The target is the YfbM protein from Betaproteobacteria.

Target sequence: MSMIGNFLAVPQEELSALFDTPENIGSTLYEKHSDNVVDLDKAWHAIHFVLTGEQYGGAPPLANAVFGEAPIGEEDVGYGPALGTQAESVKQIAEAICAIEENDFRKRIDIPALSEAEIYPSIWDEGPEAADYITDYFKELQSFYKDAAQNNMAVITFIN

Starting antibody Fv, with heavy (HC) and light (LC) chains each numbered sequentially: VH: QVQLVQSGAEVKKPGSSVKVSCKASGYDFTKYNMHWVRQAPGQGLEWIGVIAIAFGMTAYNQKFKGRATITADKSTSTAYMELSSLRSEDTAVYYCARQGTYTGGPPGALDVWGQGTLVTVSS VL: QIQLTQSPSSLSASVGDRVTITCSASSSVYLMYWYQQKPGKAPKAWIYKTSNLASGVPSRFSGSGSGTDYTLTISSLQPEDFATYYCQQNSDIIFTFGGGTKVEIK

Predicted complex (target, then binder):
């Protein structure tokens, strides 16, 4: 079983059009922009938990970093609908996520807590290699949001 | 008091669809995952799928992917499960069930269940 | 997807007997959950995270195991323990139930 967290930066007007015509979401993700999708592999759930302290909840802006702000229609693009985040919110997320230094993020990783909260995937008791894996993908997420914010982009997130 | 109240029993013809509702009360609906589980007469429990309500993320038993759709309406604290292309073997009691969390337990278990909705598929 | 095989499928035992129900997973899982269901009723969470009793569960019940092999034990069977017991795993978000074990009191 594999559930991959995916992130795509798009112009704000393209996101707005997708909210108006959500039936275009599949071709947007899997055809038009398929080469531009950044994936965080299986690290998305652990990153969310480390940022928020919750399996699926938490406070914005950090709670929206992995899962986004609002669903784009009801079409299933893998493990549910894709979610969109407005360009202004992307800037707030980027500010918050990039303020967390790599060493501070790594220190937040509590492997027993990940296992207790049953964070996907069920591999977290494998020791320090798990912490490196989570941290490496967090750095990719930081770079993604930094670039998206600098280019005034909106973000689409989805799990497949 | 934490409670899940489901819609009433349904009789359906083969090939049609059914949509069962599950109204939650007494807790923060968006902090807990909602599962759907069915039980055919005289049979065991069969997991259909889950929704992480805060974000709309879903996962399904592969047996039902393509036929089952799980949704939630945060404004009414109501979860839904729709099953399409019904057959006689879909005759079952359908349950919604809340998954306990790290802070509202028992963690990971299906700790609160709806009363069940009997769906009968007959010609 | 992980398959859970419960054994036995049914059993009949006397009040006071020690009863053991097993649940075998097709691949390693980290935690096991158990539910009790009485006829005509929704299941109840009984044991969570392998060995923790849900609220109100009598201390004669216990759970143990690791890897692929898990057990539910009733140390001294009582008449109210007549029910079907299901194991369940939820590693990687996907739930799987065992086939159930029906416990009957002689």
């Amino acid at each position: 079983m594999s559930m991959i967290g995916n992130f795509l930066a798009v112009p704000q007007e393209e996101l707005s059009a997708l909210f108006d015509t959500p039936e275009n979401i599949g071709s947007t993700l899997y055809e038009k922009h398929s080469d531009n999708v950044v994936d965080l592999d299986k690290a998305w759930h652990a990153i969310h938990f480390v940022l928020t302290g919750e399996q699926y909840g938490g406070a914005p802006p950090l709670a929206n970093a992995v899962f986004g702000e609002a669903p784009i229609g009801e079409e299933d693009v893998g493990y549910g609908p894709a979610l969109g985040t407005q360009a202004e919110s992307v800037k707030q997320i980027a500010e918050a996520i990039c303020a967390i230094e790599e060493n501070d993020f790594r220190k937040r990783i509590d492997i027993p807590a990940l296992s207790e909260a049953e964070i996907y995937p069920s591999i977290w008791d494998e020791g320090p290699e798990a912490a490196d894996y989570i941290t490496d993908y967090f750095k990719e997420l930081q770079s993604f949001y930094k670039d998206a914010a600098q280019n005034n982009m909106a973000v689409i997130t989805f799990i497949n | 008091q934490v409670q899940l109240v489901q819609s009433g029993a349904e009789v359906k013809k083969p090939g049609s669809s059914v949509k069962v509702s599950c109204k939650a009360s007494g807790y923060d609906f968006t902090k807990y995952n909602m599962h759907w589980v069915r039980q055919a007469p005289g049979q065991g429990l069969e997991w259909i799928g889950v929704i992480a309500i805060a974000f709309g993320m879903t996962a399904y038993n592969q047996k039902f992917k393509g036929r089952a759709t799980i949704t939630a309406d945060k404004s009414t604290s109501t979860a839904y499960m729709e099953l399409s292309s019904l057959r006689s073997e879909d005759t079952a009691v359908y349950y919604c069930a809340r998954q306990g969390t790290y802070t509202g337990g028992p963690p990971g278990a299906l700790d609160v269940w709806g009363q069940g909705t009997l769906v009968t598929v007959s010609s | 997807q992980i398959q859970l095989t419960q054994s036995p499928s049914s059993l009949s035992a006397s009040v006071g007997d020690r009863v053991t129900i097993t649940c075998s997973a097709s691949s390693s899982v980290y935690l096991m959950y158990w539910y009790q269901q009485k006829p005509g009723k929704a299941p109840k969470a009984w044991i969570y995270k392998t060995s923790n009793l849900a609220s109100g569960v009598p201390s004669r019940f216990s759970g143990s195991g690791s890897g692929t092999d898990y057990t539910l034990t009733i140390s001294s069977l009582q008449p109210e323990d007549f029910a079907t017991y299901y194991c369940q795993q939820n590693s990687d978000i996907i739930f799987t139930f065992g086939g159930g074990t029906k416990v009957e009191i002689k």

All structures and outcomes here are computed, not measured.

## Step 1: HC F55V, LC I93F

HC F55, in CDR-H2, rests on target Y56 and F67, while LC I93, in CDR-L3, lies against target M3 and Y120. Against the starting design, HC F55V with LC I93F is predicted to make a far better binder, which becomes the baseline.

The valine keeps both aromatic partners, and LC F93 touches target M3 and Y56. A smaller hydrophobe may fit HC 55 more comfortably, but the two edits' effects cannot be separated.

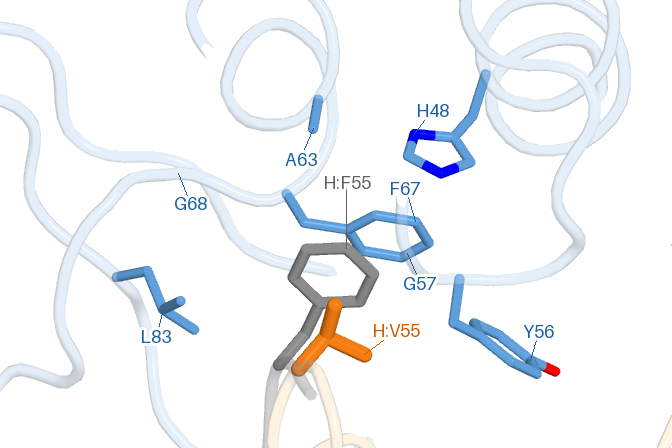
HC F55V near target Y56 and F67, with the old side chain gray, the new one orange and the target blue. Only one of the repeated predictions is pictured each time, with dashes for its possible hydrogen bonds; the text follows the consensus of the predictions, so the two can differ.

## Step 2: HC V55I

HC V55I adds one carbon to the valine lying against target Y56 and F67. This variant is expected to bind worse, so valine stays.

Isoleucine reaches the same two rings. With no new partner gained, the extra bulk may simply be harder to accommodate.

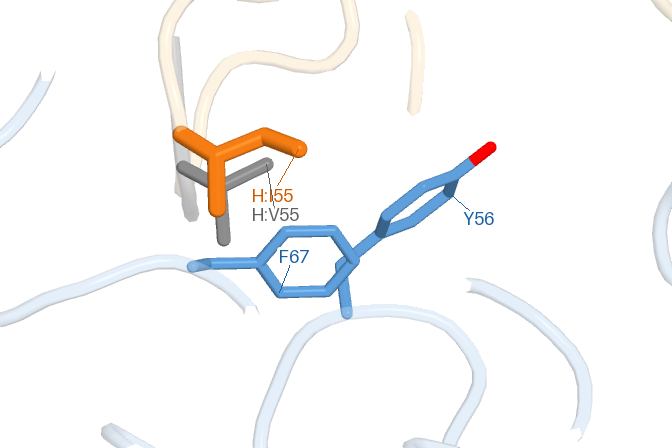
HC V55I beside target Y56 and F67.

## Step 3: HC G108D

HC G108D puts a carboxylate on a CDR-H3 residue that just grazes target E118. The modelled interaction loses a great deal of strength against the baseline, and glycine is retained.

The variant cannot be placed reliably. Repulsion from target E118 is plausible, as is a loop that needs glycine's small size or flexibility.

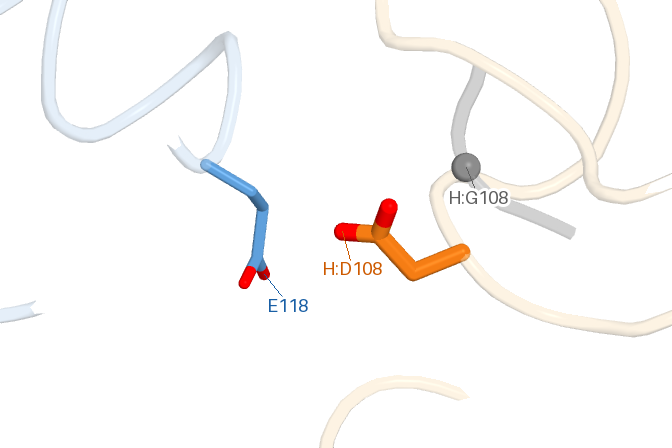
HC G108D beside target E118.

## Step 4: LC Y30R

LC Y30R replaces a CDR-L1 tyrosine in marginal contact with target D125. The predicted verdict is an equivalent binder, and the baseline stands.

Arginine forms a salt bridge with target D125, lies against S122 and hydrogen-bonds to its backbone. The costs of ordering and desolvating the side chain may cancel those gains.

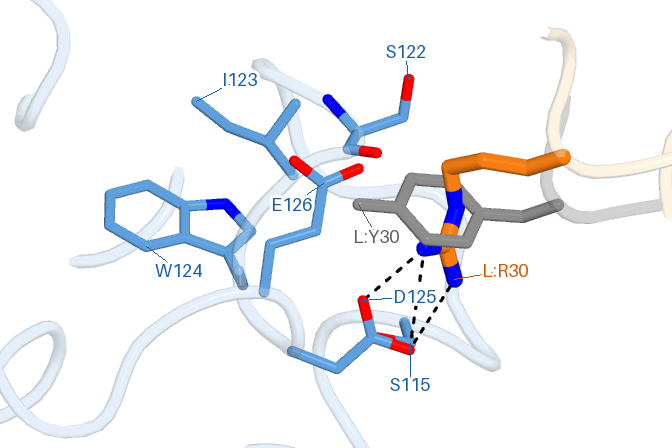
LC Y30R near target S122 and D125.

## Step 5: HC A54L, HC G56A, LC D92R

HC A54 touches target Y56, and HC G56 brushes target G80 and P81. LC D92 sits against target Y120 and hydrogen-bonds to the backbone and side chain of S122. Together, HC A54L, HC G56A and LC D92R are predicted to leave a far poorer binder than the baseline, and none is kept.

No dependable structure emerges. Reversing the charge at LC 92 could disrupt its hydrogen bonds, though crowding in CDR-H2 is also possible.

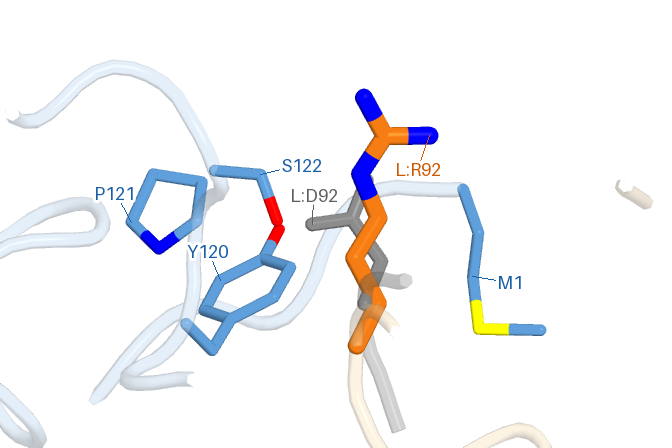
LC D92R near target Y120, P121 and S122.

## Step 6: HC Y102H, LC K49Y, LC D92F

HC Y102 contacts target A117, LC K49 makes a salt bridge with target E116, and LC D92 holds target S122. The variant combining HC Y102H, LC K49Y and LC D92F is expected to bind far worse and is dropped.

Its binding mode is uncertain. Two polar anchors are replaced at once, a likely cause, but no single edit can be blamed.

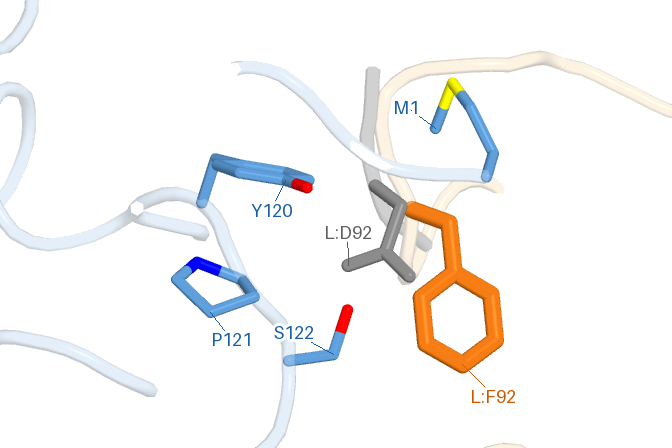
LC D92F, laid onto the baseline's pose, near target Y120, P121 and S122.

## Step 7: LC Y30W, LC F93R

LC Y30W enlarges the ring that skims target D125, and LC F93R replaces the one nestled against target M3 and Y56. The computed interaction is much weaker than the baseline's, so neither edit is carried forward.

The model settles on no clear pose. A charge would plausibly be costly in the largely nonpolar site around LC 93, although the tryptophan may contribute.

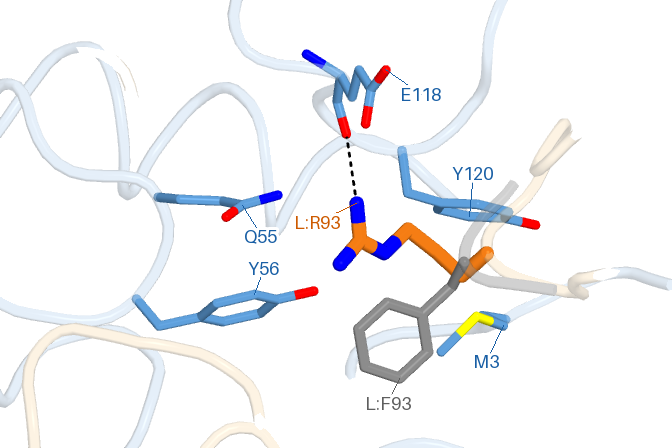
LC F93R near target M3, Y56 and Y120.

## Step 8: LC Y30K

LC Y30K puts an amine where the tyrosine only just reaches target D125. The predicted verdict is an improved binder, and this becomes the baseline.

Lysine leans on target S122 and forms a salt bridge with D125. Charge pairing probably helps, yet arginine made that bridge without benefit, and the contacts do not explain the difference.

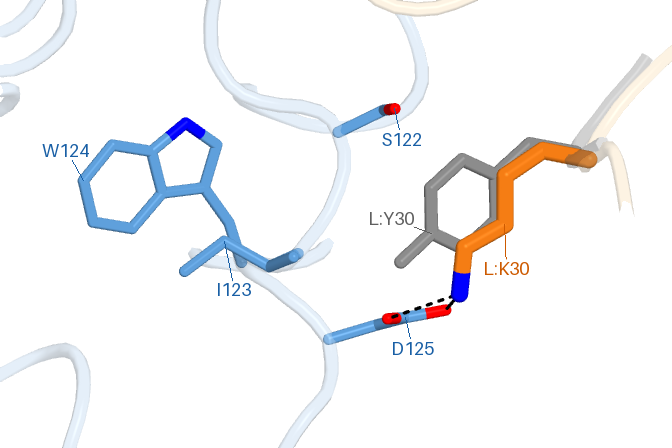
LC Y30K near target S122 and D125.

## Step 9: LC K30G, LC S91A, LC F93M

LC K30 engages target S122 and D125, LC S91 grazes target S122, and LC F93 contacts target M3 and Y56. Against the baseline, LC K30G, S91A and F93M together are predicted to leave binding about unchanged, and they are not adopted.

Glycine makes no lasting contact, alanine still grazes target S122, and methionine keeps only target M3. HC M57 also loses target Y56. Why these losses cost so little is unclear.

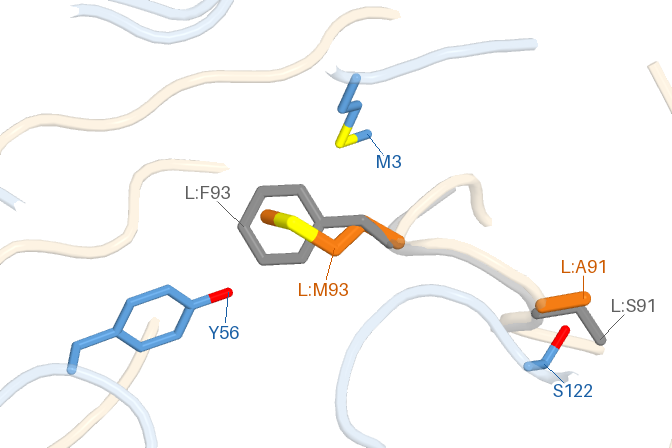
LC F93M and S91A with target M3, Y56 and S122.

## Step 10: HC A54T, LC L31H

HC A54T alters a contact with target Y56, and LC L31H one with target E118. The variant is expected to bind about equally well, so the baseline is unchanged.

Threonine still touches target Y56, while histidine finds no steady partner. The leucine contact may be worth little, or the edits may offset each other.

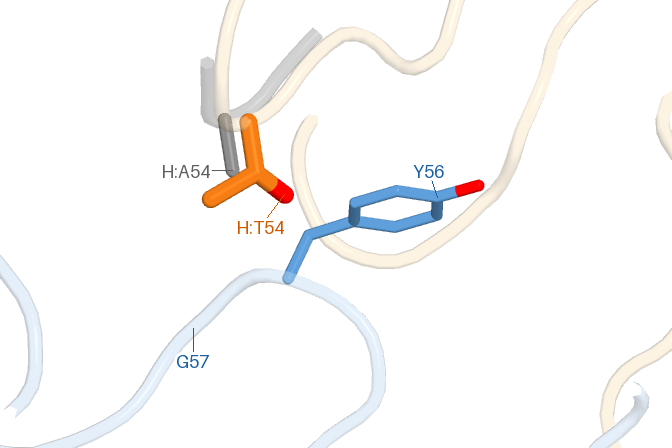
HC A54T beside target Y56 and G57.

## Step 11: HC A52S

HC A52S adds a hydroxyl to a methyl group resting on target Y56. The modelled interaction loses strength against the baseline, and alanine stays.

Serine keeps that contact, and HC Y102 picks up target F49. The hydroxyl gains no hydrogen bond to the target, so partly burying it is probably unfavorable.

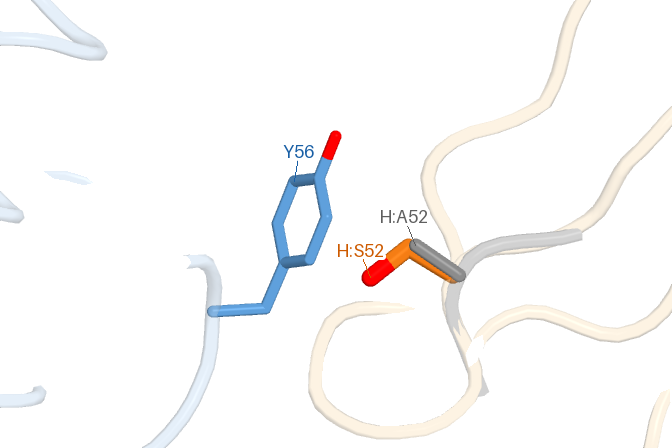
HC A52S beside target Y56.

## Step 12: LC K49Y

LC K49Y, now alone, replaces the CDR-L2 lysine that engages both the carboxylate and the backbone of target E116. The predicted verdict is an impaired binder, so lysine is retained.

Tyrosine preserves the backbone hydrogen bond but loses the salt bridge. That loss apparently outweighs a new hydrogen bond between HC Q99 and target E118.

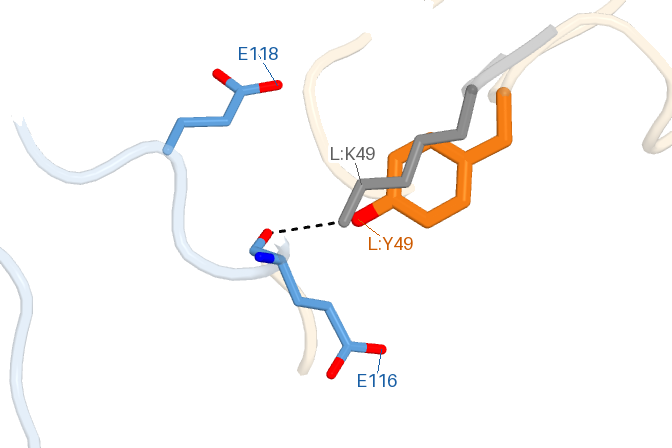
LC K49Y near target E116 and E118.

## Step 13: HC A52P, LC K30Y, LC F93M

HC A52 touches target Y56, LC K30 contacts target S122 and D125, and LC F93 meets target M3 and Y56. HC A52P, LC K30Y and LC F93M are together predicted to give a poorer binder than the baseline and are set aside.

Proline and methionine keep their predecessors' partners, but tyrosine gives up the salt bridge. Elsewhere, hydrogen bonds appear while HC M57 loses target M3 and Y79. Undoing step 8 probably contributes, and proline may distort CDR-H2.

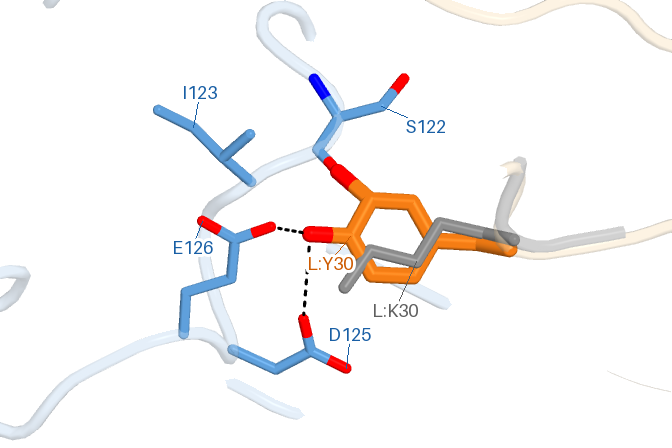
LC K30Y near target S122 and D125.

## Step 14: HC A54R, LC L31Y, LC F93I

HC A54 lies against target Y56, LC L31 against target E118, and LC F93 against target M3 and Y56. The variant with HC A54R, LC L31Y and LC F93I is expected to bind far better and becomes the baseline.

Arginine stretches along target G57 and A63, hydrogen-bonding to N64 and the backbones of Y56 and A63. Tyrosine contacts target E116 and E118, with a hydrogen bond to E116, and isoleucine returns to target M3 and Y120. The added polar contacts likely drive the gain, though no edit was tested alone.

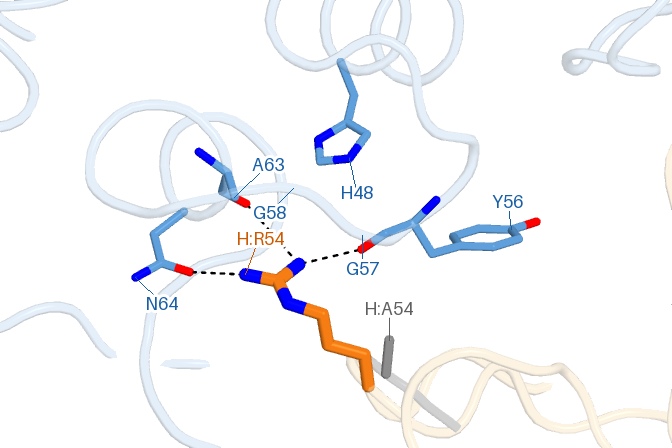
HC A54R near target Y56, G57, A63 and N64.

## What the predictions favor

The best design comes from step 14. It carries HC A54R, HC F55V, LC Y30K and LC L31Y, and is predicted to bind far better than the start, with a confidently modelled interface.

Its sequence: VH: QVQLVQSGAEVKKPGSSVKVSCKASGYDFTKYNMHWVRQAPGQGLEWIGVIAIRVGMTAYNQKFKGRATITADKSTSTAYMELSSLRSEDTAVYYCARQGTYTGGPPGALDVWGQGTLVTVSS VL: QIQLTQSPSSLSASVGDRVTITCSASSSVKYMYWYQQKPGKAPKAWIYKTSNLASGVPSRFSGSGSGTDYTLTISSLQPEDFATYYCQQNSDIIFTFGGGTKVEIK

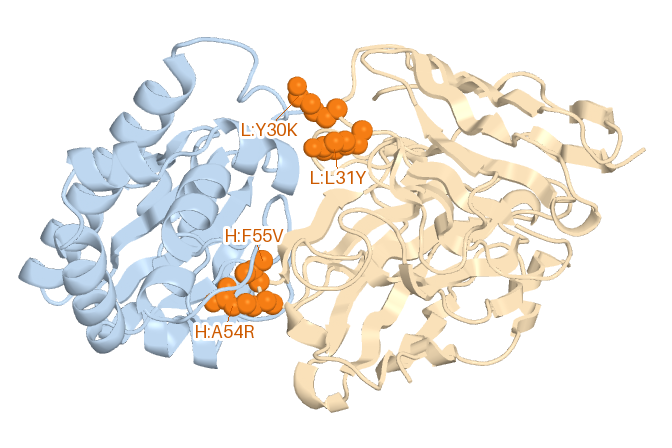
The final complex, with the target pale blue, the binder pale orange and side chains that differ from the start as orange spheres.

Around target Y56, F67 and M3, the predictions favor nonpolar side chains: alanine at HC 52, valine over isoleucine at HC 55, and a hydrophobe at LC 93. HC M57 packs into this patch and HC T58 pairs with the backbone of target Y79, though neither was varied. At the patch's edge, the best combination uses arginine at HC 54 to reach target A63 and N64.

Along the target's acidic stretch from E116 to D125, they favor lysines at LC 49 and LC 30, with hydrogen bonds from LC Y31, Y33, N90 and D92. They argue against aspartate at HC 108, serine at HC 52 and losing the charge at LC 49. On the weaker evidence of combined edits, they also disfavor bulky replacements for LC D92 and arginine at LC 93.